Interviewer: The target is a LuxR family two component transcriptional regulator from Gracilibacillus halophilus, and the sequence shown may be only one domain of it.

Target sequence: MKTTVVIADDQQMICDGLEVILMMEGDFEVLGSFQNGQDVIDFVQTQQPDVILMDIRMPGIGGIAATHQIKQMHPSIKIIMLTTFSQDEYMLEALKSGANGYILKDAGKGQLISSIRHSLSGQVFIPEKLQPALIEQLNHTDIKLYPYKTPLTSVGFI

Starting nanobody, numbered sequentially along the chain: EVQLVESGGGLVQAGESLRLSCAASGSISSDAIFGWYRQPPGKQREGVAAIWSNGSTLYAESVKGRFAISKANAKNTVYLQMNSLRPEDTAVYYCKVFQPGGSYWGQGTQVTVSS

The structures and binding effects discussed here are all computed, not measured, and only experiments could confirm them.

The first round is F to A at position 98, in CDR3. What does F98 do before the change?

Designer: In the starting template, the binder's F98 rests against D16 and V20, two helical residues of the target. The change is predicted to be deleterious, so the template keeps F98. The model finds no reliable placement for A98. A likely reason is size: alanine's single methyl group offers far less surface than a phenyl ring.

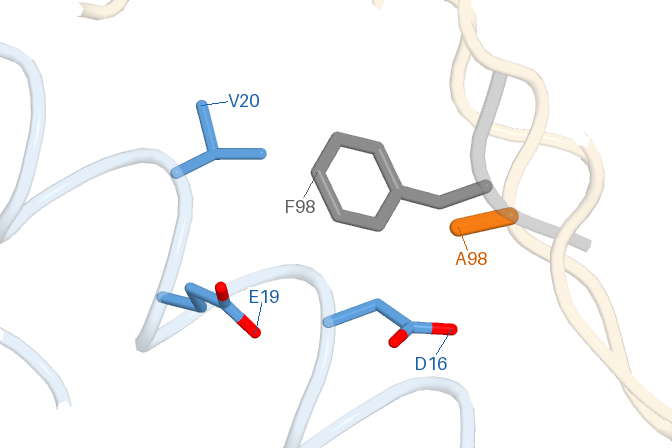
F to A at position 98, with the old side chain in gray, the new one in orange and the target's D16, E19 and V20 in blue. Dashes in these pictures mark polar contacts in a single prediction; some don't hold up in repeat predictions, and the text doesn't count them.

Interviewer: The next round makes two changes together, both in CDR3: G to S at position 101 and S to K at position 103. Do the old residues touch the target?

Designer: Neither G101 nor S103 holds a steady contact with it. The pair is predicted to improve binding, and both changes are carried into the template. S101 still has no steady contact, while K103 forms a salt bridge with the target's E19. Opposite charges probably help here, but the two changes arrive together, so the gain can't be assigned to either one.

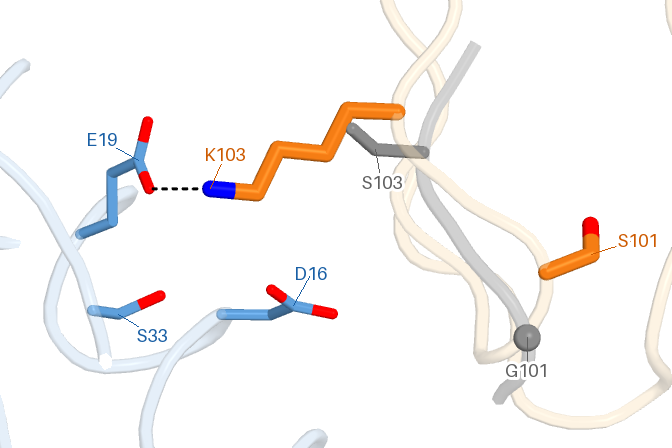
G to S at position 101 and S to K at position 103, with the target's D16, E19 and S33.

Interviewer: Back to position 98, now F to Y. What is the phenylalanine touching in the current template?

Designer: F98 sits against D16, E19 and V20 of the target. The tyrosine version outperforms the template in silico and replaces it. Y98 keeps all three of those contacts and adds a hydrogen bond to E19. Elsewhere, the binder's framework residue Y37 now also meets the target's M24. Tyrosine is in effect phenylalanine plus a hydroxyl, so the plausible benefit is a polar group gained without giving up the aromatic ring.

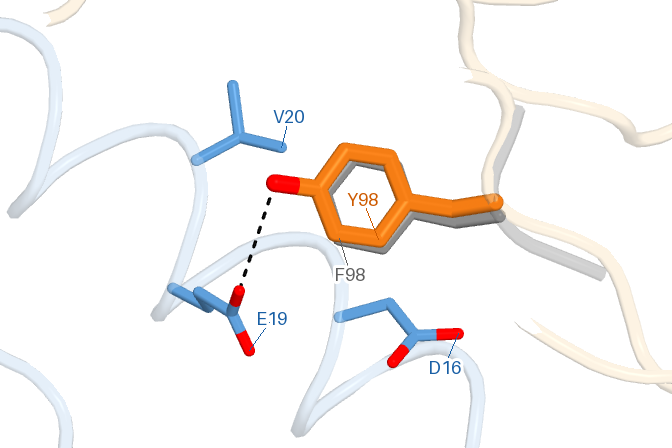
F to Y at position 98, with the target's D16, E19 and V20.

Interviewer: This round pairs A to T at position 50, in CDR2, with Y to R at position 98. What is at stake?

Designer: A50 makes only slight contact with the target's V20 and M24. Y98 does much more, lying against D16, E19 and V20 and hydrogen bonding to E19. The double change scores far below the template, which stays as it is. Neither new side chain is placed reliably, so the model gives no contacts to reason from. Arginine's positive charge might have been expected to suit the acidic D16 and E19, but the prediction doesn't bear that out, and the two changes can't be separated.

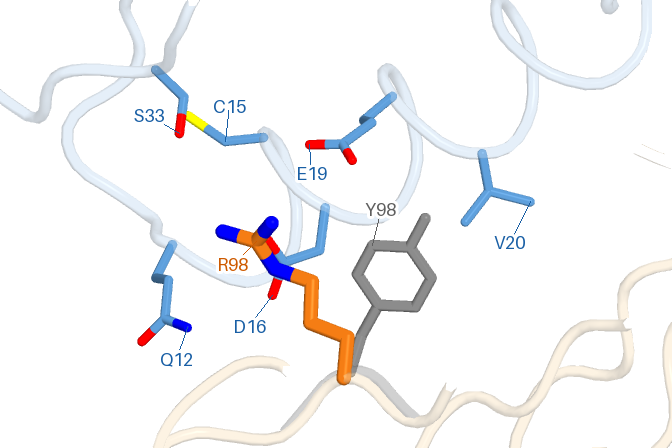
Y to R at position 98, laid onto the earlier design's pose, with the target's Q12, C15, D16, E19, V20 and S33.

Interviewer: Next is K to H at position 103. What does the lysine hold on to?

Designer: In the template, K103 makes salt bridges with both D16 and E19 of the target. Swapping it for histidine is predicted to be neutral, and the template keeps its lysine. H103 sits against D16 and hydrogen bonds to it, but no longer engages E19, and the binder's P100 loses its contact with M13. Histidine is polar and can still interact with an acidic residue, which may be why so little changes overall.

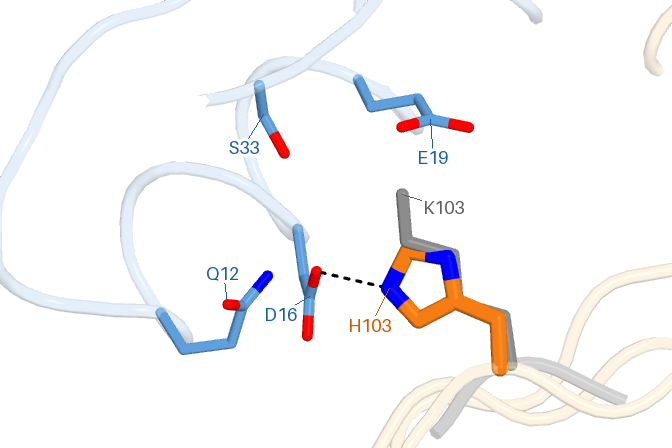
K to H at position 103, with the target's Q12, D16, E19 and S33.

Interviewer: Now Y to N at position 98. Remind us what the tyrosine contributes.

Designer: Y98 contacts D16, E19 and V20, with a hydrogen bond to E19. Asparagine is predicted to impair binding, so Y98 remains. N98 touches only D16, losing both V20 and E19. Asparagine is polar but small and not aromatic, so polarity alone is apparently not enough at this position.

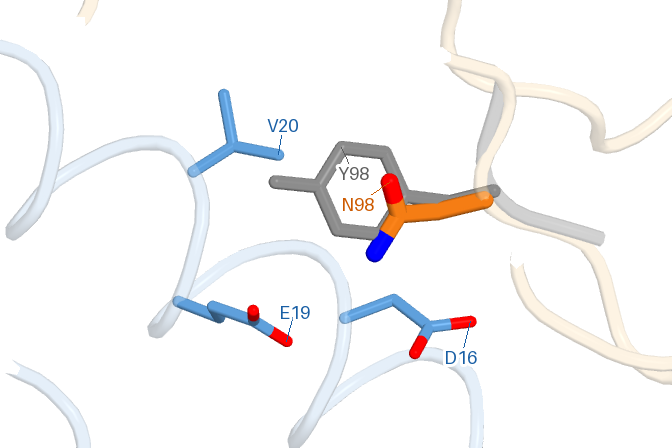
Y to N at position 98, with the target's D16, E19 and V20.

Interviewer: Same position, Y to P this time. The starting contacts are unchanged?

Designer: Yes, Y98 still meets D16, E19 and V20 and hydrogen bonds to E19. Proline is computed to be strongly unfavorable, and the template is retained. P98 reaches only D16. The surroundings shift too: Y37 loses M24, P100 loses M13, and K103 loses its salt bridge with D16, while the binder's D31 picks up a contact with M13. Proline has neither an aromatic ring nor a polar side chain group, which probably accounts for part of the drop.

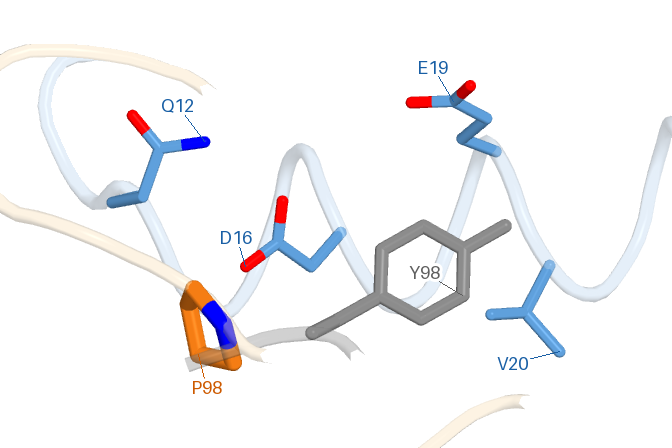
Y to P at position 98, with the target's Q12, D16, E19 and V20.

Interviewer: Two changes again: W to F at position 52, in CDR2, and Y to W at position 98. What do the originals do?

Designer: W52 lies against V20 and I21 on the target, two hydrophobic residues. Y98 has its usual contacts with D16, E19 and V20, plus the hydrogen bond to E19. Together the changes are predicted to be highly deleterious, and neither is kept. F52 moves to G17, V20 and F157, leaving I21. W98 holds D16 and V20 but drops E19. Y37 also loses M24, and a backbone-to-backbone hydrogen bond between the binder's G47 and the target's M23 disappears. Losing the tyrosine's hydroxyl may matter, but this round can't divide the blame.

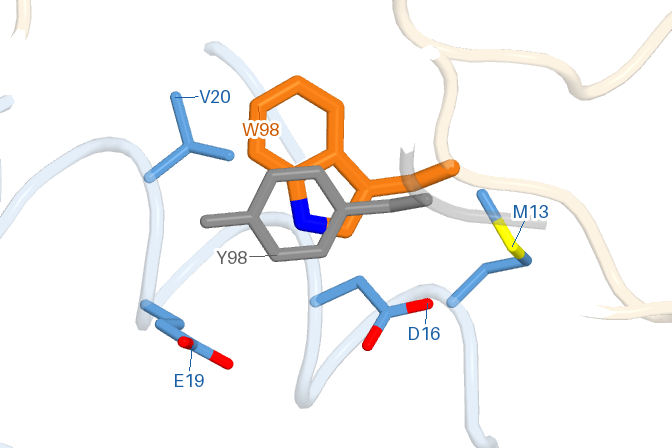
Y to W at position 98, with the target's M13, D16, E19 and V20.

Interviewer: Now N to D at position 54, also in CDR2. Does N54 touch anything?

Designer: Nothing steadily. The aspartate scores above the template and becomes part of it. Yet D54 has no steady target contact either, and the hydrogen bond between the backbones of G47 and M23 is absent. The contacts don't explain this gain. The change does add a negative charge, but the model shows no partner for it.

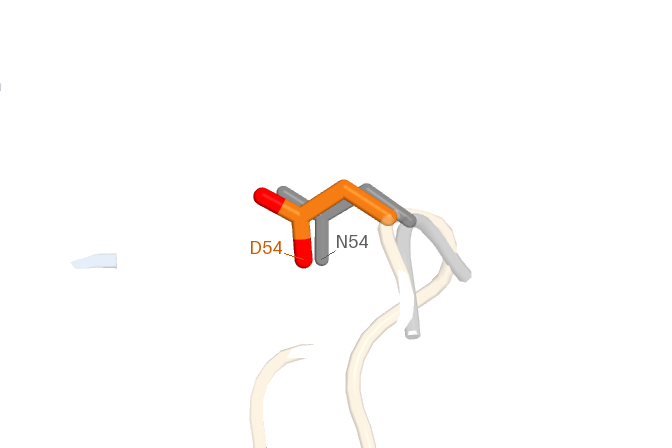
N to D at position 54, where no target residue is close enough to be drawn.

Interviewer: With D54 in place, the next round combines W to M at position 52 with Y to F at position 98. What are those two residues doing now?

Designer: W52 still covers V20 and I21, while Y98 is now seen against D16 and V20. The combination underperforms in silico by a wide margin, and the template stands. M52 only grazes G17 and V20, whereas F98 keeps the tyrosine's two contacts. The binder's L58 loses M24 and K109, though the backbone of Y59 gains a hydrogen bond to K109. Methionine lacks tryptophan's broad aromatic surface, which could contribute, but the paired changes leave that open.

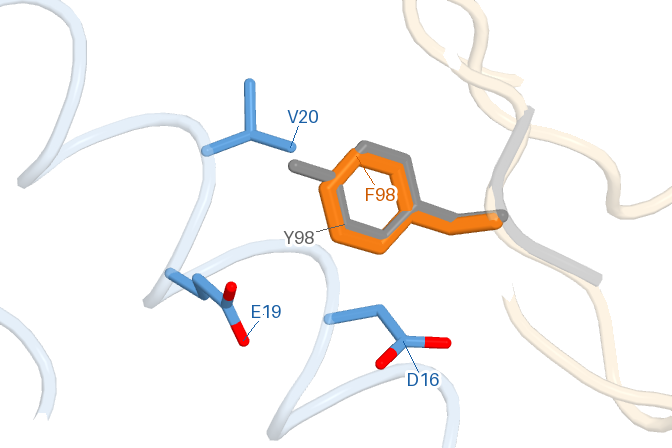
Y to F at position 98, with the target's D16, E19 and V20.

Interviewer: Then S to D at position 56, another CDR2 residue. Any contact to lose?

Designer: None that is steady. The change is predicted to be neutral, so S56 stays in the template. D56 has no steady contact either. An added negative charge makes no visible difference here, in keeping with a side chain that doesn't engage the target.

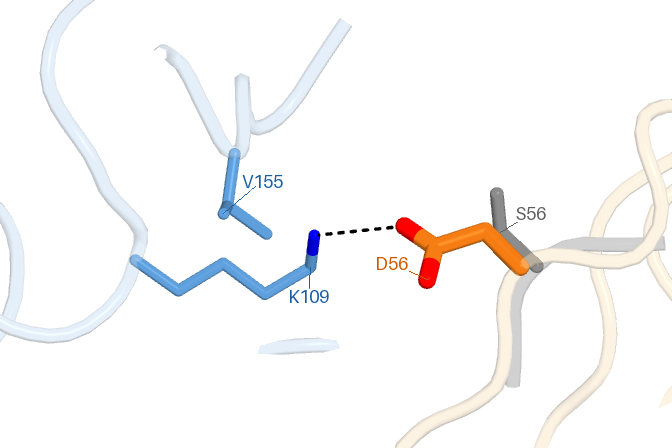
S to D at position 56, with the target's K109 and V155.

Interviewer: What about Y to A at position 59? That removes a large side chain.

Designer: It does, but Y59 has no steady contact with the target in the template. The predicted effect is again negligible, and the tyrosine is kept. A59 makes no steady contact, although the backbone hydrogen bond between G47 and the target's M23 returns. Trimming a side chain that wasn't touching the target would be expected to cost little.

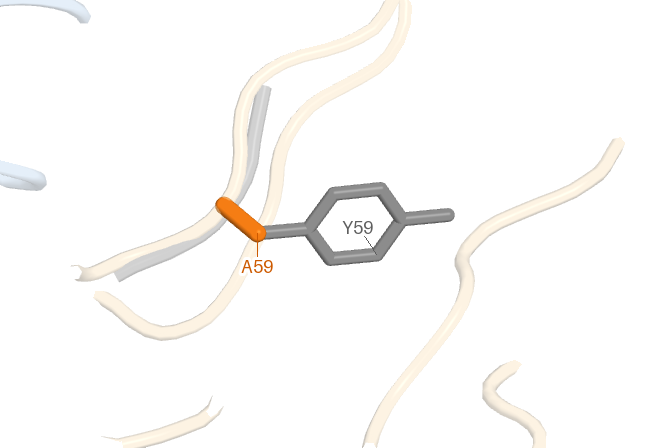
Y to A at position 59, where no target residue is close enough to be drawn.

Interviewer: Y to F at position 98 now gets a round to itself. What does the template have there?

Designer: Y98 against D16 and V20 of the target. Phenylalanine alone is computed to be markedly unfavorable, and the tyrosine stays. F98 retains both contacts, but Y37 loses M23 and M24. The only group removed is the hydroxyl, so its polarity seems to matter, perhaps indirectly, since the template's listed contacts no longer include a hydrogen bond from Y98 to E19.

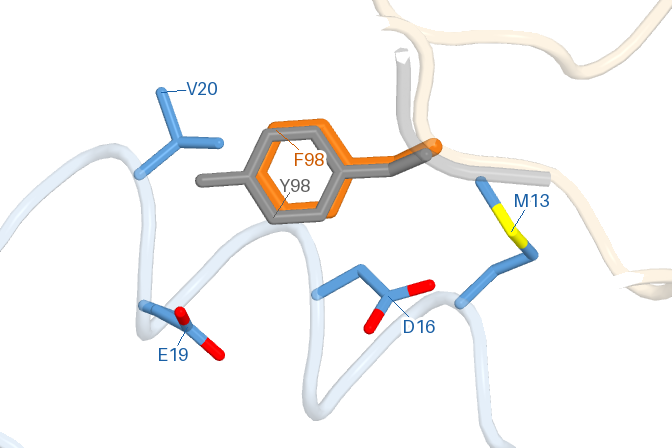
Y to F at position 98, with the target's M13, D16, E19 and V20.

Interviewer: Next is K to Y at position 96, in CDR3. What is the lysine's role?

Designer: K96 forms a salt bridge with the target's E19. The tyrosine is predicted to impair binding, so K96 remains. Y96 turns to the hydrophobic V20 and M23 instead. I33, in CDR1, trades M13 for V20, Y37 loses both M23 and M24, and the G47 to M23 backbone hydrogen bond reappears. The new contacts don't seem to make up for losing a positive charge opposite an acidic residue.

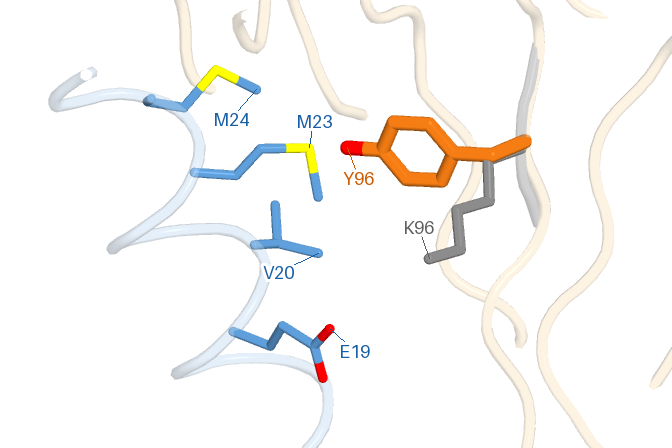
K to Y at position 96, with the target's E19, V20, M23 and M24.

Interviewer: Y to W at position 98 also returns, this time by itself. Is the tyrosine's position the same?

Designer: It is, against D16 and V20. Tryptophan scores far below the template and isn't adopted. W98 keeps both contacts and even adds M23, while Y37 loses M24. More aromatic surface evidently doesn't compensate; tryptophan is bulkier than tyrosine and has no hydroxyl, and either could be the problem.

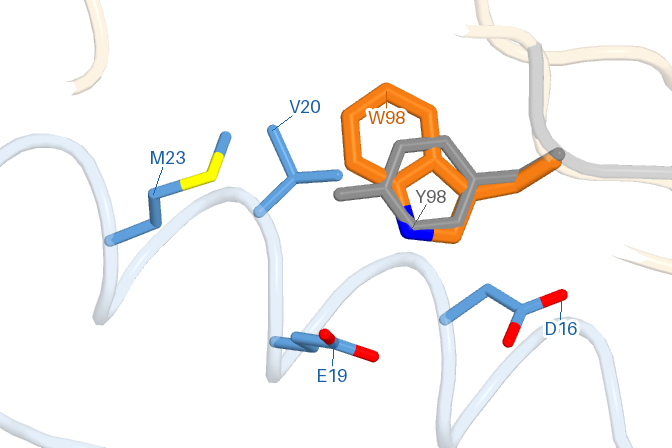
Y to W at position 98, with the target's D16, E19, V20 and M23.

Interviewer: And L to D at position 58, in CDR2, which swaps a greasy side chain for a charged one?

Designer: L58 rests against I21, M24 and K109 on the target. The aspartate comes out level with the template in the predictions, so L58 is kept. D58 forms a salt bridge with K109 but gives up I21 and M24. W52 gains G17, and Y98 regains a hydrogen bond to E19. The attraction between opposite charges may roughly offset the lost hydrophobic contact.

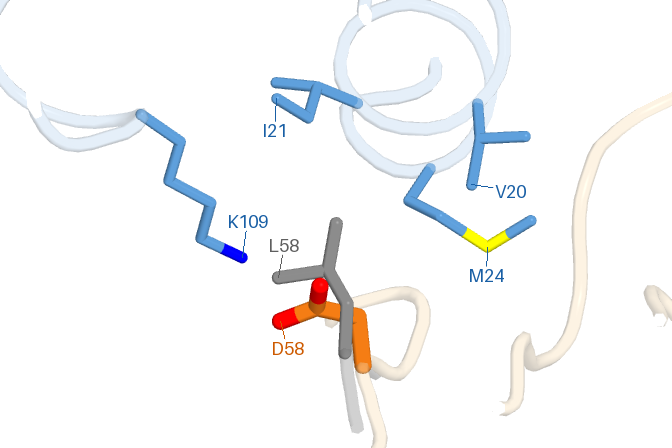
L to D at position 58, with the target's V20, I21, M24 and K109.

Interviewer: Which design stands at the end?

Designer: The template from the N54D round, which carries Y98, S101, K103 and D54. It is predicted to be a far better binder than the starting nanobody, and its modelled interface is confident.

Final design: EVQLVESGGGLVQAGESLRLSCAASGSISSDAIFGWYRQPPGKQREGVAAIWSDGSTLYAESVKGRFAISKANAKNTVYLQMNSLRPEDTAVYYCKVYQPSGKYWGQGTQVTVSS

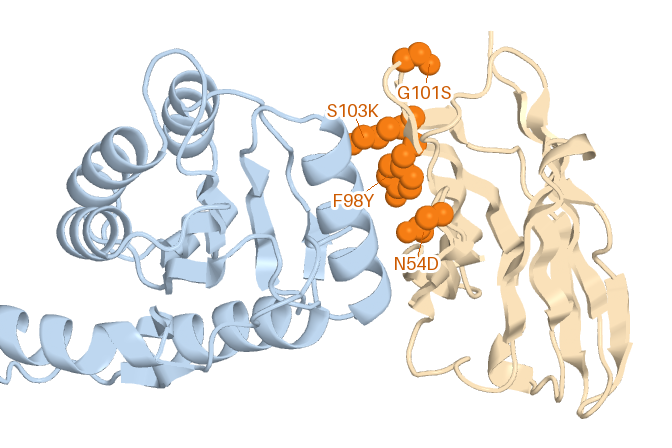
The whole final complex, with the target in pale blue, the binder in pale orange and the side chains that differ from the start as orange spheres.

Interviewer: So what does this target want from a binder?

Designer: The predictions favor a surface that matches a helical face of mixed character: hydrophobic at M13, V20, I21, M23 and M24, acidic at D16 and E19, with the basic K109 to one side.

Position 98 is the most sensitive one tested. It favors tyrosine, aromatic and polar at once. Phenylalanine, tryptophan, asparagine and proline each fall short of it on their own, and alanine falls short even of phenylalanine. Arginine also fares badly, though only alongside a second change.

Position 96 favors a positive charge facing E19, judging by the one replacement tried. Position 103 suits lysine, but histidine does about as well, and lysine's own share of the early gain is unproven because S101 came with it. At position 58, leucine and aspartate are predicted to be equivalent, by different chemistry.

W52 covers V20 and I21, but its replacements were tried only beside changes at position 98 that are badly unfavorable alone, so its importance is unsettled. I33, Y37 and P100 supply further contacts with the hydrophobic patch and were never changed.

D54 is favored for reasons the contacts don't show, while positions 56 and 59 tolerate the changes tried. What to avoid, then, is giving up the ring or the hydroxyl at position 98, or trading the charge at position 96 for more hydrophobic contact.